A binder to this site on a bacterial antitoxin, one component of a toxin-antitoxin system, faced a mixed chemical problem. Helices carried acidic side chains, which are costly to remove from water, near nonpolar ones, which favor burial, while loops exposed backbone groups able to form hydrogen bonds. All structures and binding outcomes here were predicted by computation, and none came from an assay.

The target sequence was: MNGGHITPVHPGEVLKDELEETGISQPALAKHIGVLPEIISEICRGRQGINPEMAVRLSRALGGTPQFWLNLQNNWELSQLSYDNFDNIKRIAA

The starting binder, a nanobody (VHH), was: QVQLQESGGGLVQPGGSLRLSCAASGFTFSFSAMSWVRQAPGEGREWVSYINSSGDTTYYARSVKGRFTIARDNVKNTLYLLMDSLKSDDTAVYYCARIRYDVRSSIMTVHWGQGTQVTVSS

Modelled complex:
């Protein structure tokens, strides 16, 4: 942790940006990986996350690894937590 | 080539207000999430606020929540930060930032503007 945080980006924003860069439409991606188009659109809108099955499908289609998508998802979910809610949990003493 | 140009900074008294703008070019602004980041003298960069590509989801650092408002105009390709109730602790250079991930290499790139100075002094 450093003094300057950059808030993690929702993985759907990364997917949307990738599709724009490669010229692939959301419906075309959905057809290619065998999912309903609504699933891709909800991910790109940030209303649905990327689970392990989707991470595998995306990495097969777009390259990279499933771990890339899962790490983005985990970082996003952690960023949505208020760590103040957990201040009462103390380190287990030896 | 991504270009981000901040403007609207200046000298204000405590309790004052400023509106910062960031003109964006060289990428599809409406597809990109954006952030404001600030750097006080002698300090590291501190995240201030985030807005998603459509503008319907925003987040704020605790230190500015309730006082600052992030907004975007996807027609004019402009990001805004409306700052109210300014305090001396808000003195910093303010940068607009675009975060980009390369899917294949997992490299994260941050594109920064040149920054605009905000000085809050009595």
């Amino acid at each position: 942790m450093n003094g300057g945080h950059i808030t993690p980006v929702h993985p759907g924003e990364v997917l949307k940006d990738e599709l724009e860069e490669t010229g692939i439409s959301q419906p075309a991606l959905a057809k290619h990986i065998g999912v309903l188009p609504e699933i891709i659109s909800e991910i790109c809108r940030g209303r649905q996350g990327i689970n392990p099955e989707m991470a595998v499908r995306l990495s097969r289609a777009l390259g990279g690894t499933p771990q890339f998508w899962l790490n983005l998802q985990n970082n996003w979910e952690l960023s949505q937590l208020s760590y103040d809610n957990f201040d009462n949990i103390k380190r287990i003493a030896a | 080539q991504v270009q981000l140009q901040e403007s609207g900074g200046g000298l204000v008294q405590p309790g004052g207000s400023l509106r910062l703008s960031c003109a964006a070019s060289g990428f599809t602004f409406s597809f990109s999430a954006m952030s404001w980041v600030r750097q006080a003298p002698g300090e590291g960069r501190e995240w201030v606020s985030y807005i998603n590509s459509s503008g319907d989801t925003t987040y704020y650092a605790r230190s500015v929540k309730g006082r600052f408002t992030i907004a975007r105009d996807n027609v004019k390709n402009t990001l805004y930060l409306l700052m109210d109730s300014l305090k001396s602790d808000d003195t910093a250079v303010y940068y607009c930032a675009r975060i980009r991930y390369d899917v294949r290499s997992s490299i994260m790139t941050v594109h920064w503007g040149q920054g605009t100075q905000v000085t809050v002094s009595s």

Residues were numbered sequentially along each chain, not by an antibody scheme, and belong to the binder unless assigned to the target. Initially, the framework and all three binding loops (CDR1, CDR2 and CDR3) touched the target. Each mutant was made from, and compared with, the best design so far, called the baseline.

## Mutant 1

The CDR3 mutation p.Ser106Gln left predicted binding about the same. Like serine, glutamine rested against target Phe68, and it added hydrogen bonds to target Thr65. The cost of ordering a longer side chain may have offset them, and serine stayed.

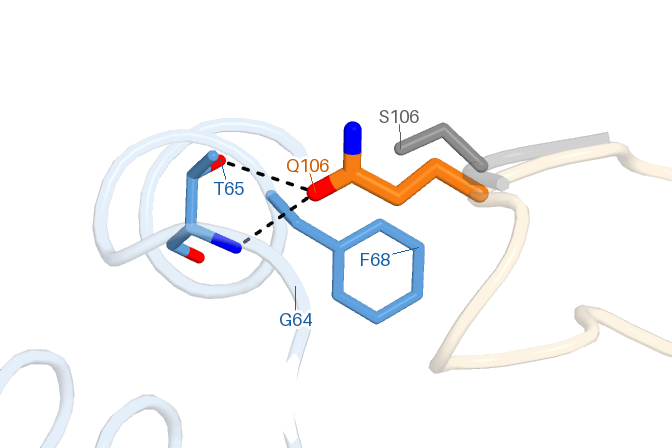
The p.Ser106Gln site, with the old side chain gray, the new one orange, and target Gly64, Thr65 and Phe68 blue. The close-ups each come from a single predicted structure, whose polar contacts are dashed; the text goes by what most predictions agree on, which may be fewer bonds.

## Mutant 2

Combining p.Ala33Asn in CDR1 with p.Tyr50Leu in CDR2 made little difference to the modelled interaction. Residue 33 remained marginal, while Leu50 packed against target Ile6 and Val9 where tyrosine had only grazed target Val9, His10 and Glu13. Neither mutation was kept.

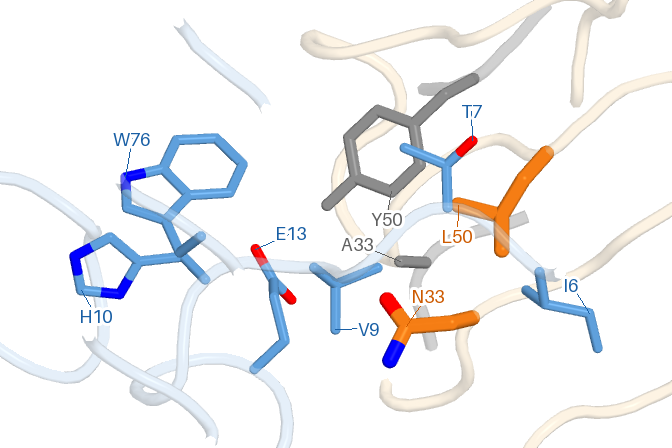
Mutations p.Ala33Asn and p.Tyr50Leu with target Ile6, Val9, His10 and Glu13.

## Mutant 3

With p.Ser106Asn in CDR3, predicted binding was weaker. Serine had lain against target Phe68, but the mutant could not be placed reliably. Since the longer glutamine was tolerated, shape was a likelier cause than size. The baseline stood.

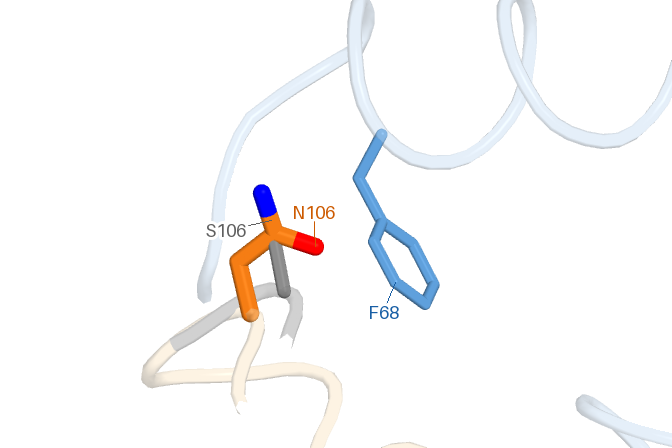
Mutation p.Ser106Asn beside target Phe68.

## Mutant 4

The mutant carrying p.Thr28Lys in CDR1 and p.Arg104Ser in CDR3 was predicted to bind about as tightly as the baseline. Residue 28 traded a hydrogen bond to target Glu20 for packing. Ser104 bonded backbone to backbone with target Gly64, which arginine had only brushed, and Tyr50 reached target Thr7. Gains and losses may have cancelled, and both mutations were dropped.

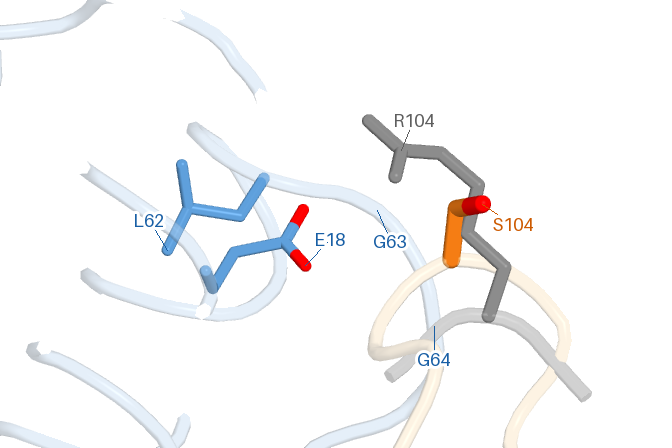
Mutation p.Arg104Ser near target Leu62, Gly63 and Gly64.

## Mutant 5

After p.Arg100His and p.Val103Phe in CDR3, the modelled interaction got far weaker. Arg100 had formed salt bridges with target Asp17 and Glu21, and Val103 had fitted against target Glu18, Phe68 and Trp69. No dependable structure emerged, so lost charge and added bulk both remained possible causes. The pair was discarded.

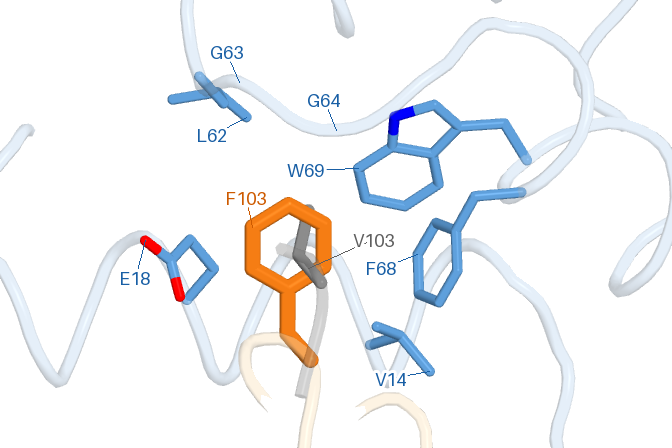
Mutation p.Val103Phe among target Glu18, Phe68 and Trp69.

## Mutant 6

With p.Tyr50Phe in CDR2 and p.Ile99Tyr in CDR3, the nanobody was predicted to bind more tightly. Both old residues had made only glancing contact, whereas Phe50 packed against target Pro8 and Val9, and Tyr99 against target Thr7. The binder shifted, bringing Phe31 onto target Glu21 and forming hydrogen bonds from Tyr101 to target Thr7 and between the backbones of Arg104 and target Gly64. This double mutant became the baseline.

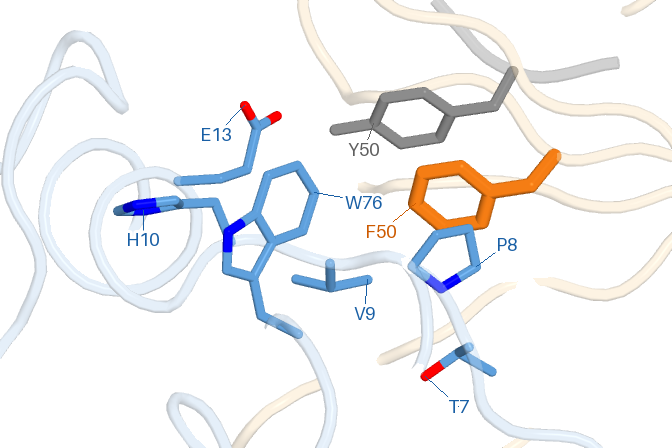
Mutation p.Tyr50Phe with target Thr7, Pro8, Val9 and Glu13.

## Mutant 7

Predicted binding was stronger with p.Asp102Ser in CDR3. Either residue merely skimmed target Phe68, but the binder moved again. Tyr99 gained packing with target Val9 and a hydrogen bond to the backbone of target Pro8, Phe50 exchanged target Pro8 for Glu13, and Phe31 left target Glu20 and Glu21. Removing a negative charge near an acidic surface plausibly helped, and Ser102 was carried forward.

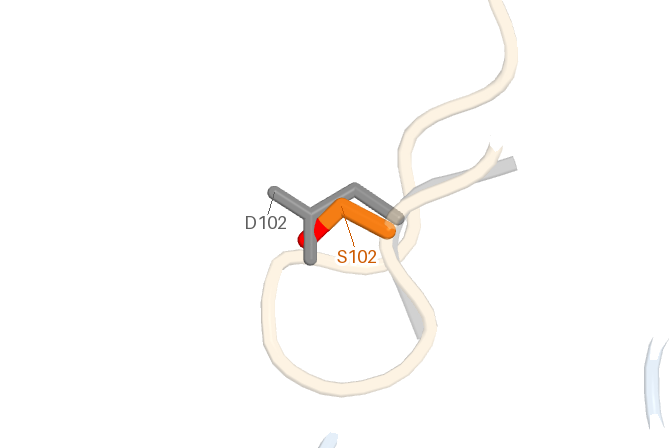
Mutation p.Asp102Ser, with no target residue near enough to draw.

## Mutant 8

Pairing p.Asn52Ser in CDR2 with p.Arg104Gly in CDR3 made predicted binding much weaker. Asn52 had hydrogen-bonded to target Glu13, and the Arg104 backbone to target Gly64. The new arrangement was uncertain: serine may have been too short, or glycine too flexible. Neither was retained.

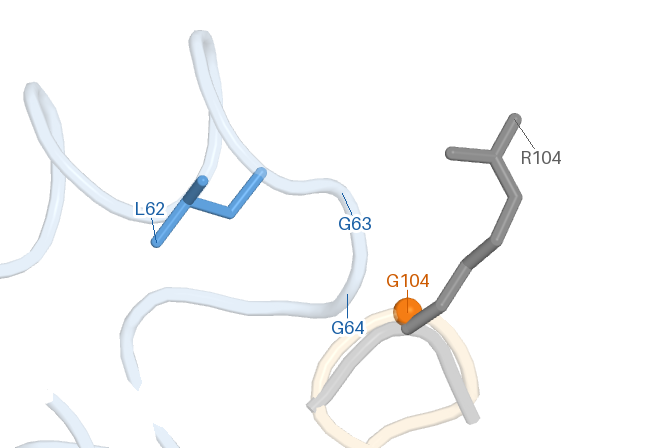
Mutation p.Arg104Gly beside target Leu62, Gly63 and Gly64.

## Mutant 9

The CDR3 mutant with p.Ser102Phe and p.Val110His was expected to be a far weaker binder. Ser102 had hardly met target Phe68, while Val110 had rested on target Thr7. Either larger residue might have crowded the interface, but no trustworthy model showed this. The baseline was unchanged.

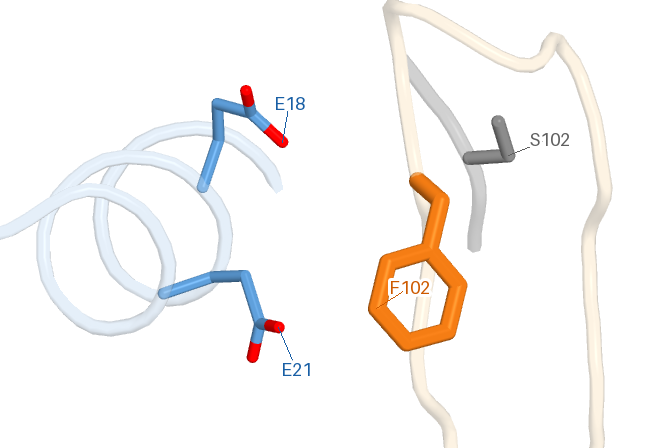
Mutation p.Ser102Phe near target Glu18 and Glu21.

## Mutant 10

On its own, p.Arg104Trp in CDR3 made the modelled interaction far weaker. Arginine had held target Gly64 through its backbone, as serine had in mutant 4. The tryptophan complex was unresolved, perhaps because a rigid, bulky ring obstructed that close approach. Arginine remained.

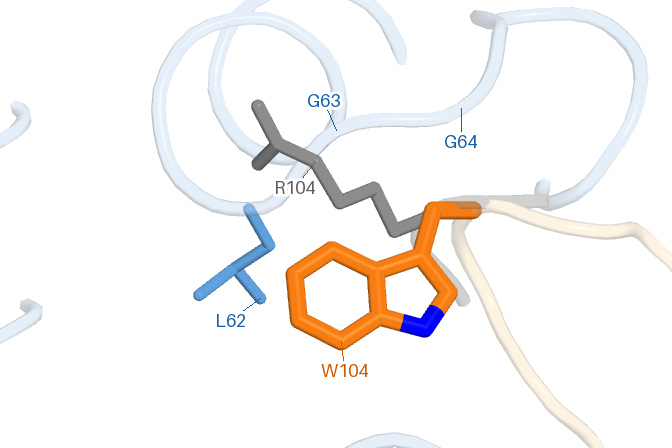
Mutation p.Arg104Trp with target Leu62, Gly63 and Gly64.

## Mutant 11

The CDR2 mutant p.Phe50Met was predicted to bind more weakly. Methionine kept contact with target Val9 but not Glu13, and Val110 lost target Thr7. A flexible chain apparently filled this space less well than the phenyl ring, which was retained.

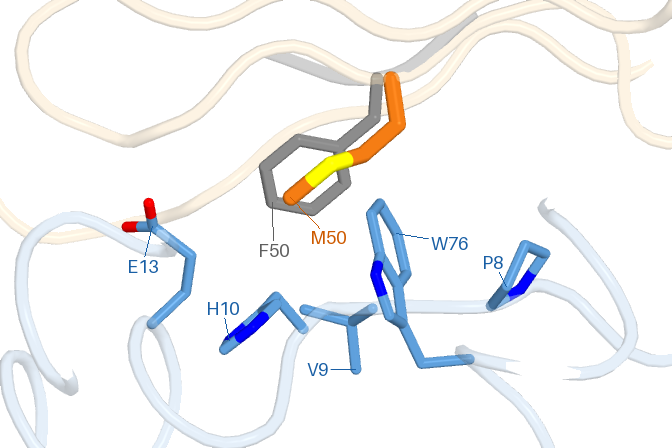
Mutation p.Phe50Met among target Pro8, Val9 and Glu13.

## Mutant 12

The CDR1 mutant p.Phe31Lys was expected to be a stronger binder. Neither residue touched the target consistently, so contacts did not explain the result, although longer-range attraction to the acidic surface was possible. Lys31 joined the baseline.

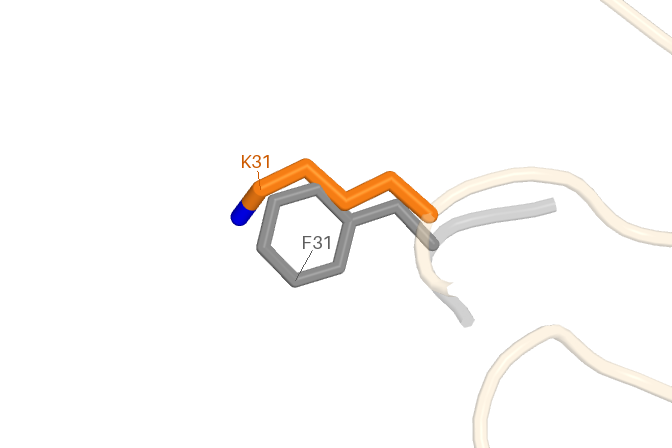
Mutation p.Phe31Lys, with no target residue within drawing range.

## Mutant 13

With p.Phe50Trp in CDR2, predicted binding was far weaker. The larger ring lay against target Pro8 and Val9 instead of Val9 and Glu13. Although Val103 gained target Phe68, Asn52 lost its hydrogen bond to target Glu13, and framework Arg45 and Trp47 lost target Ile6 and Trp76, respectively. The extra bulk seemed to displace its neighbors, and Phe50 stayed.

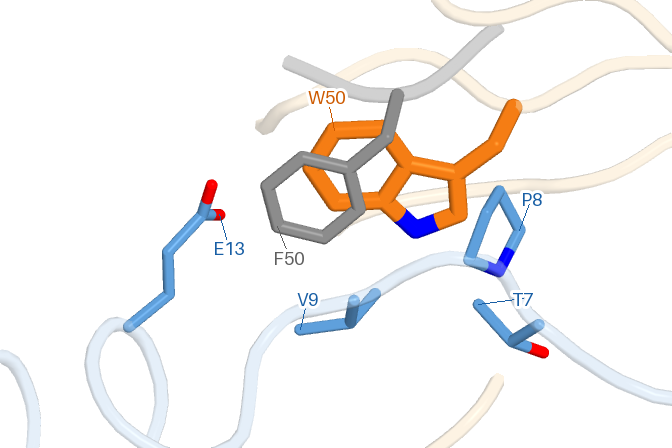
Mutation p.Phe50Trp beside target Thr7, Pro8, Val9 and Glu13.

## Mutant 14

The CDR2 reversion p.Phe50Tyr made the modelled interaction much weaker. The ring still met target Val9 and Glu13, but the same framework contacts disappeared, along with the Tyr99 hydrogen bond to target Pro8. A new contact between Met108 and target Thr7 did not compensate. The added hydroxyl was probably hard to accommodate, and the reversion was rejected.

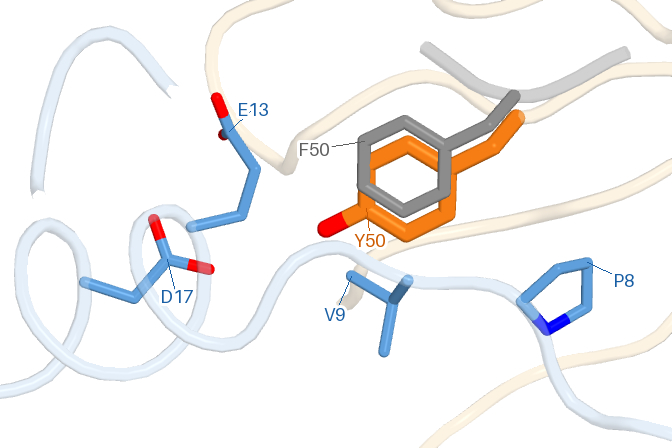
Mutation p.Phe50Tyr with target Pro8, Val9, Glu13 and Asp17.

## Mutant 15

A nanobody bearing p.Tyr99Phe and p.Ser106Tyr in CDR3 was predicted to bind far more weakly. In the baseline, Tyr99 hydrogen-bonded to the backbone of target Pro8, and Ser106 by now bonded to target Thr65. Removing a hydroxyl at 99 or adding a ring at 106 could have disrupted these bonds, but the structure was too uncertain to tell. Both mutations were set aside.

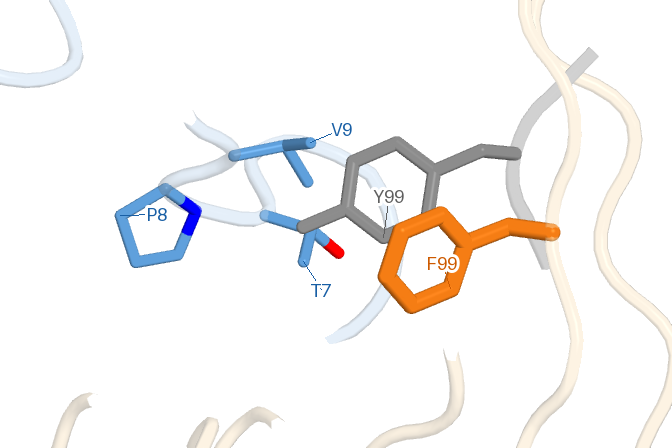
Mutation p.Tyr99Phe alongside target Thr7, Pro8 and Val9.

## Mutant 16

Predicted binding became much weaker after p.Tyr101Trp and p.Val103Gln in CDR3. Tyr101 had covered target Val14 and hydrogen-bonded to target Asp17, while Val103 had touched target Glu18 and Trp69. Without a credible model of the mutant, excess size at 101 and polarity at 103 were only candidate explanations. The baseline held.

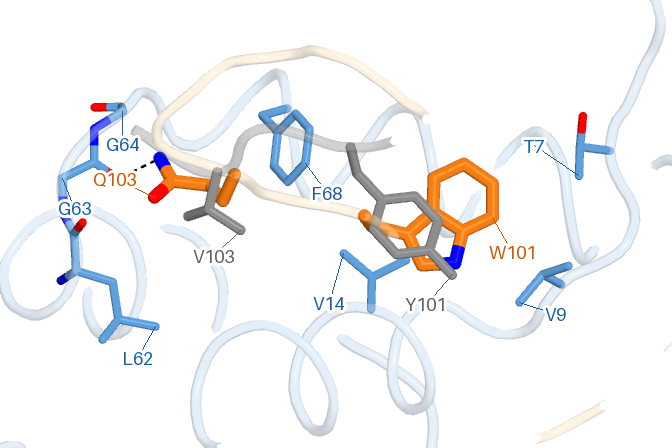
Mutations p.Tyr101Trp and p.Val103Gln with target Val9, Val14, Leu62 and Phe68.

## Mutant 17

The modelled interaction got stronger with p.Thr57His in CDR2 and p.Val110Ile in CDR3. Threonine had simply leaned on target Glu13, whereas histidine also hydrogen-bonded to it and reached target Lys16 and target Arg45. Tyr59 gained packing and a hydrogen bond with the same glutamate, although binder Arg45 lost target Ile6. Ile110, like valine, touched target Thr7. The richer network suggested an explanation, but neither mutation was tested alone. Both were kept.

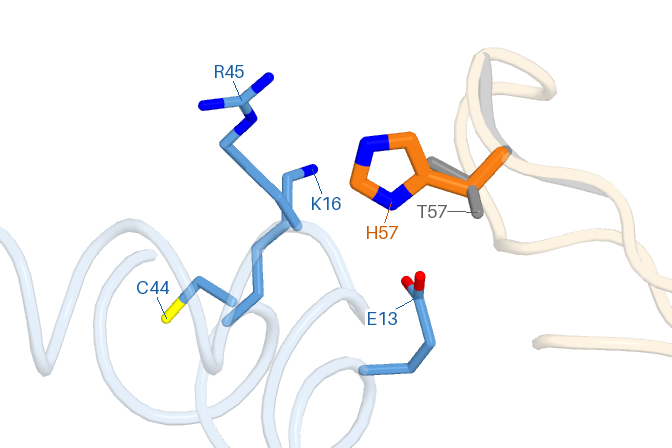
Mutation p.Thr57His among target Glu13, Lys16, Cys44 and Arg45.

## Mutant 18

With p.Tyr99Asn in CDR3, the nanobody was expected to be a weaker binder. Asparagine hydrogen-bonded to target Thr7 but gave up tyrosine's packing along target Thr7 to Val9 and its bond to target Pro8. Tyr101 moved from target Asp17 to Val9, His57 lost target Lys16, and Trp47 gained target Ser79. A small polar group apparently could not replace the ring, so Tyr99 remained.

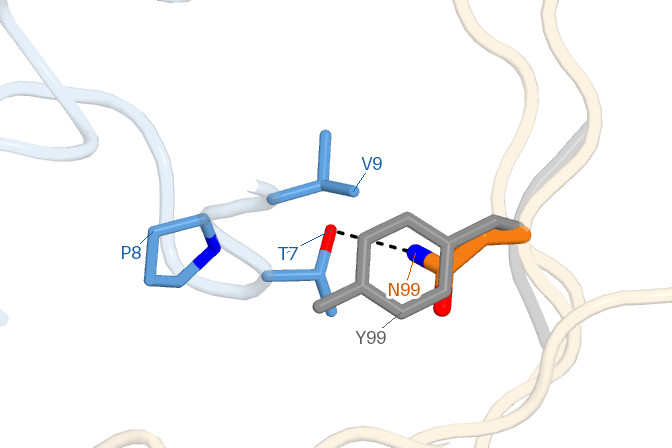
Mutation p.Tyr99Asn beside target Thr7, Pro8 and Val9.

## Mutant 19

Together, p.Arg104Asp and p.Ser106Thr in CDR3 made predicted binding far weaker. The original residues had hydrogen-bonded to target Gly64 and Thr65, respectively, but the mutant had no well-defined placement. A negative charge or a branched side chain may have disturbed this pairing of loops. Neither was adopted.

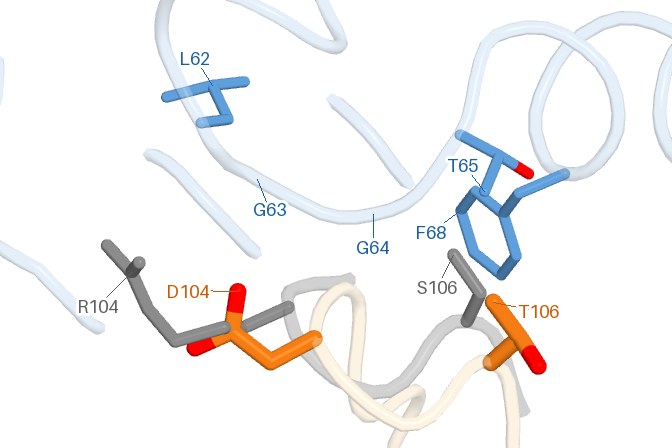
Mutations p.Arg104Asp and p.Ser106Thr near target Gly64, Thr65 and Phe68.

## The resulting design

Mutant 17 was the best overall and was predicted to bind far more tightly than the starting nanobody. It carried p.Phe31Lys, p.Tyr50Phe, p.Thr57His, p.Ile99Tyr, p.Asp102Ser and p.Val110Ile, and its interface was modelled with confidence.

Its sequence was: QVQLQESGGGLVQPGGSLRLSCAASGFTFSKSAMSWVRQAPGEGREWVSFINSSGDHTYYARSVKGRFTIARDNVKNTLYLLMDSLKSDDTAVYYCARYRYSVRSSIMTIHWGQGTQVTVSS

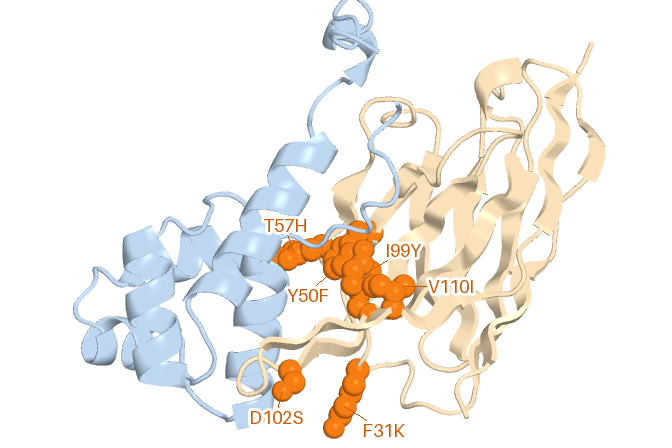
The whole final complex, with the target pale blue, the binder pale orange, and side chains that differ from the start as orange spheres.

The predictions favored aromatic cover over target Thr7 to Val9, with phenylalanine at 50 and, at 99, a tyrosine able to bond to the target backbone, flanked by Trp47 and Ile110. Around target Glu13 they favored hydrogen-bonding side chains (Asn52, His57 and Tyr59), with Asp56 forming a salt bridge to target Lys16. In CDR3, the preferred arrangement set Tyr101 against target Val14 and Asp17, compact Val103 against target Glu18 and Trp69, and Met108 against target Leu72. The backbone of residue 104 and the small, polar Ser106 held target Gly64 and Thr65. Outside the close contacts, Ser102 and Lys31 were preferred, consistent with a more positive binder suiting an acidic site.

The predictions disfavored tyrosine, tryptophan or methionine at 50, asparagine at 99 or 106, and tryptophan at 104. Less certainly, because the mutations came in pairs, they argued against enlarging residues 101 to 103 or placing glycine or aspartate at 104.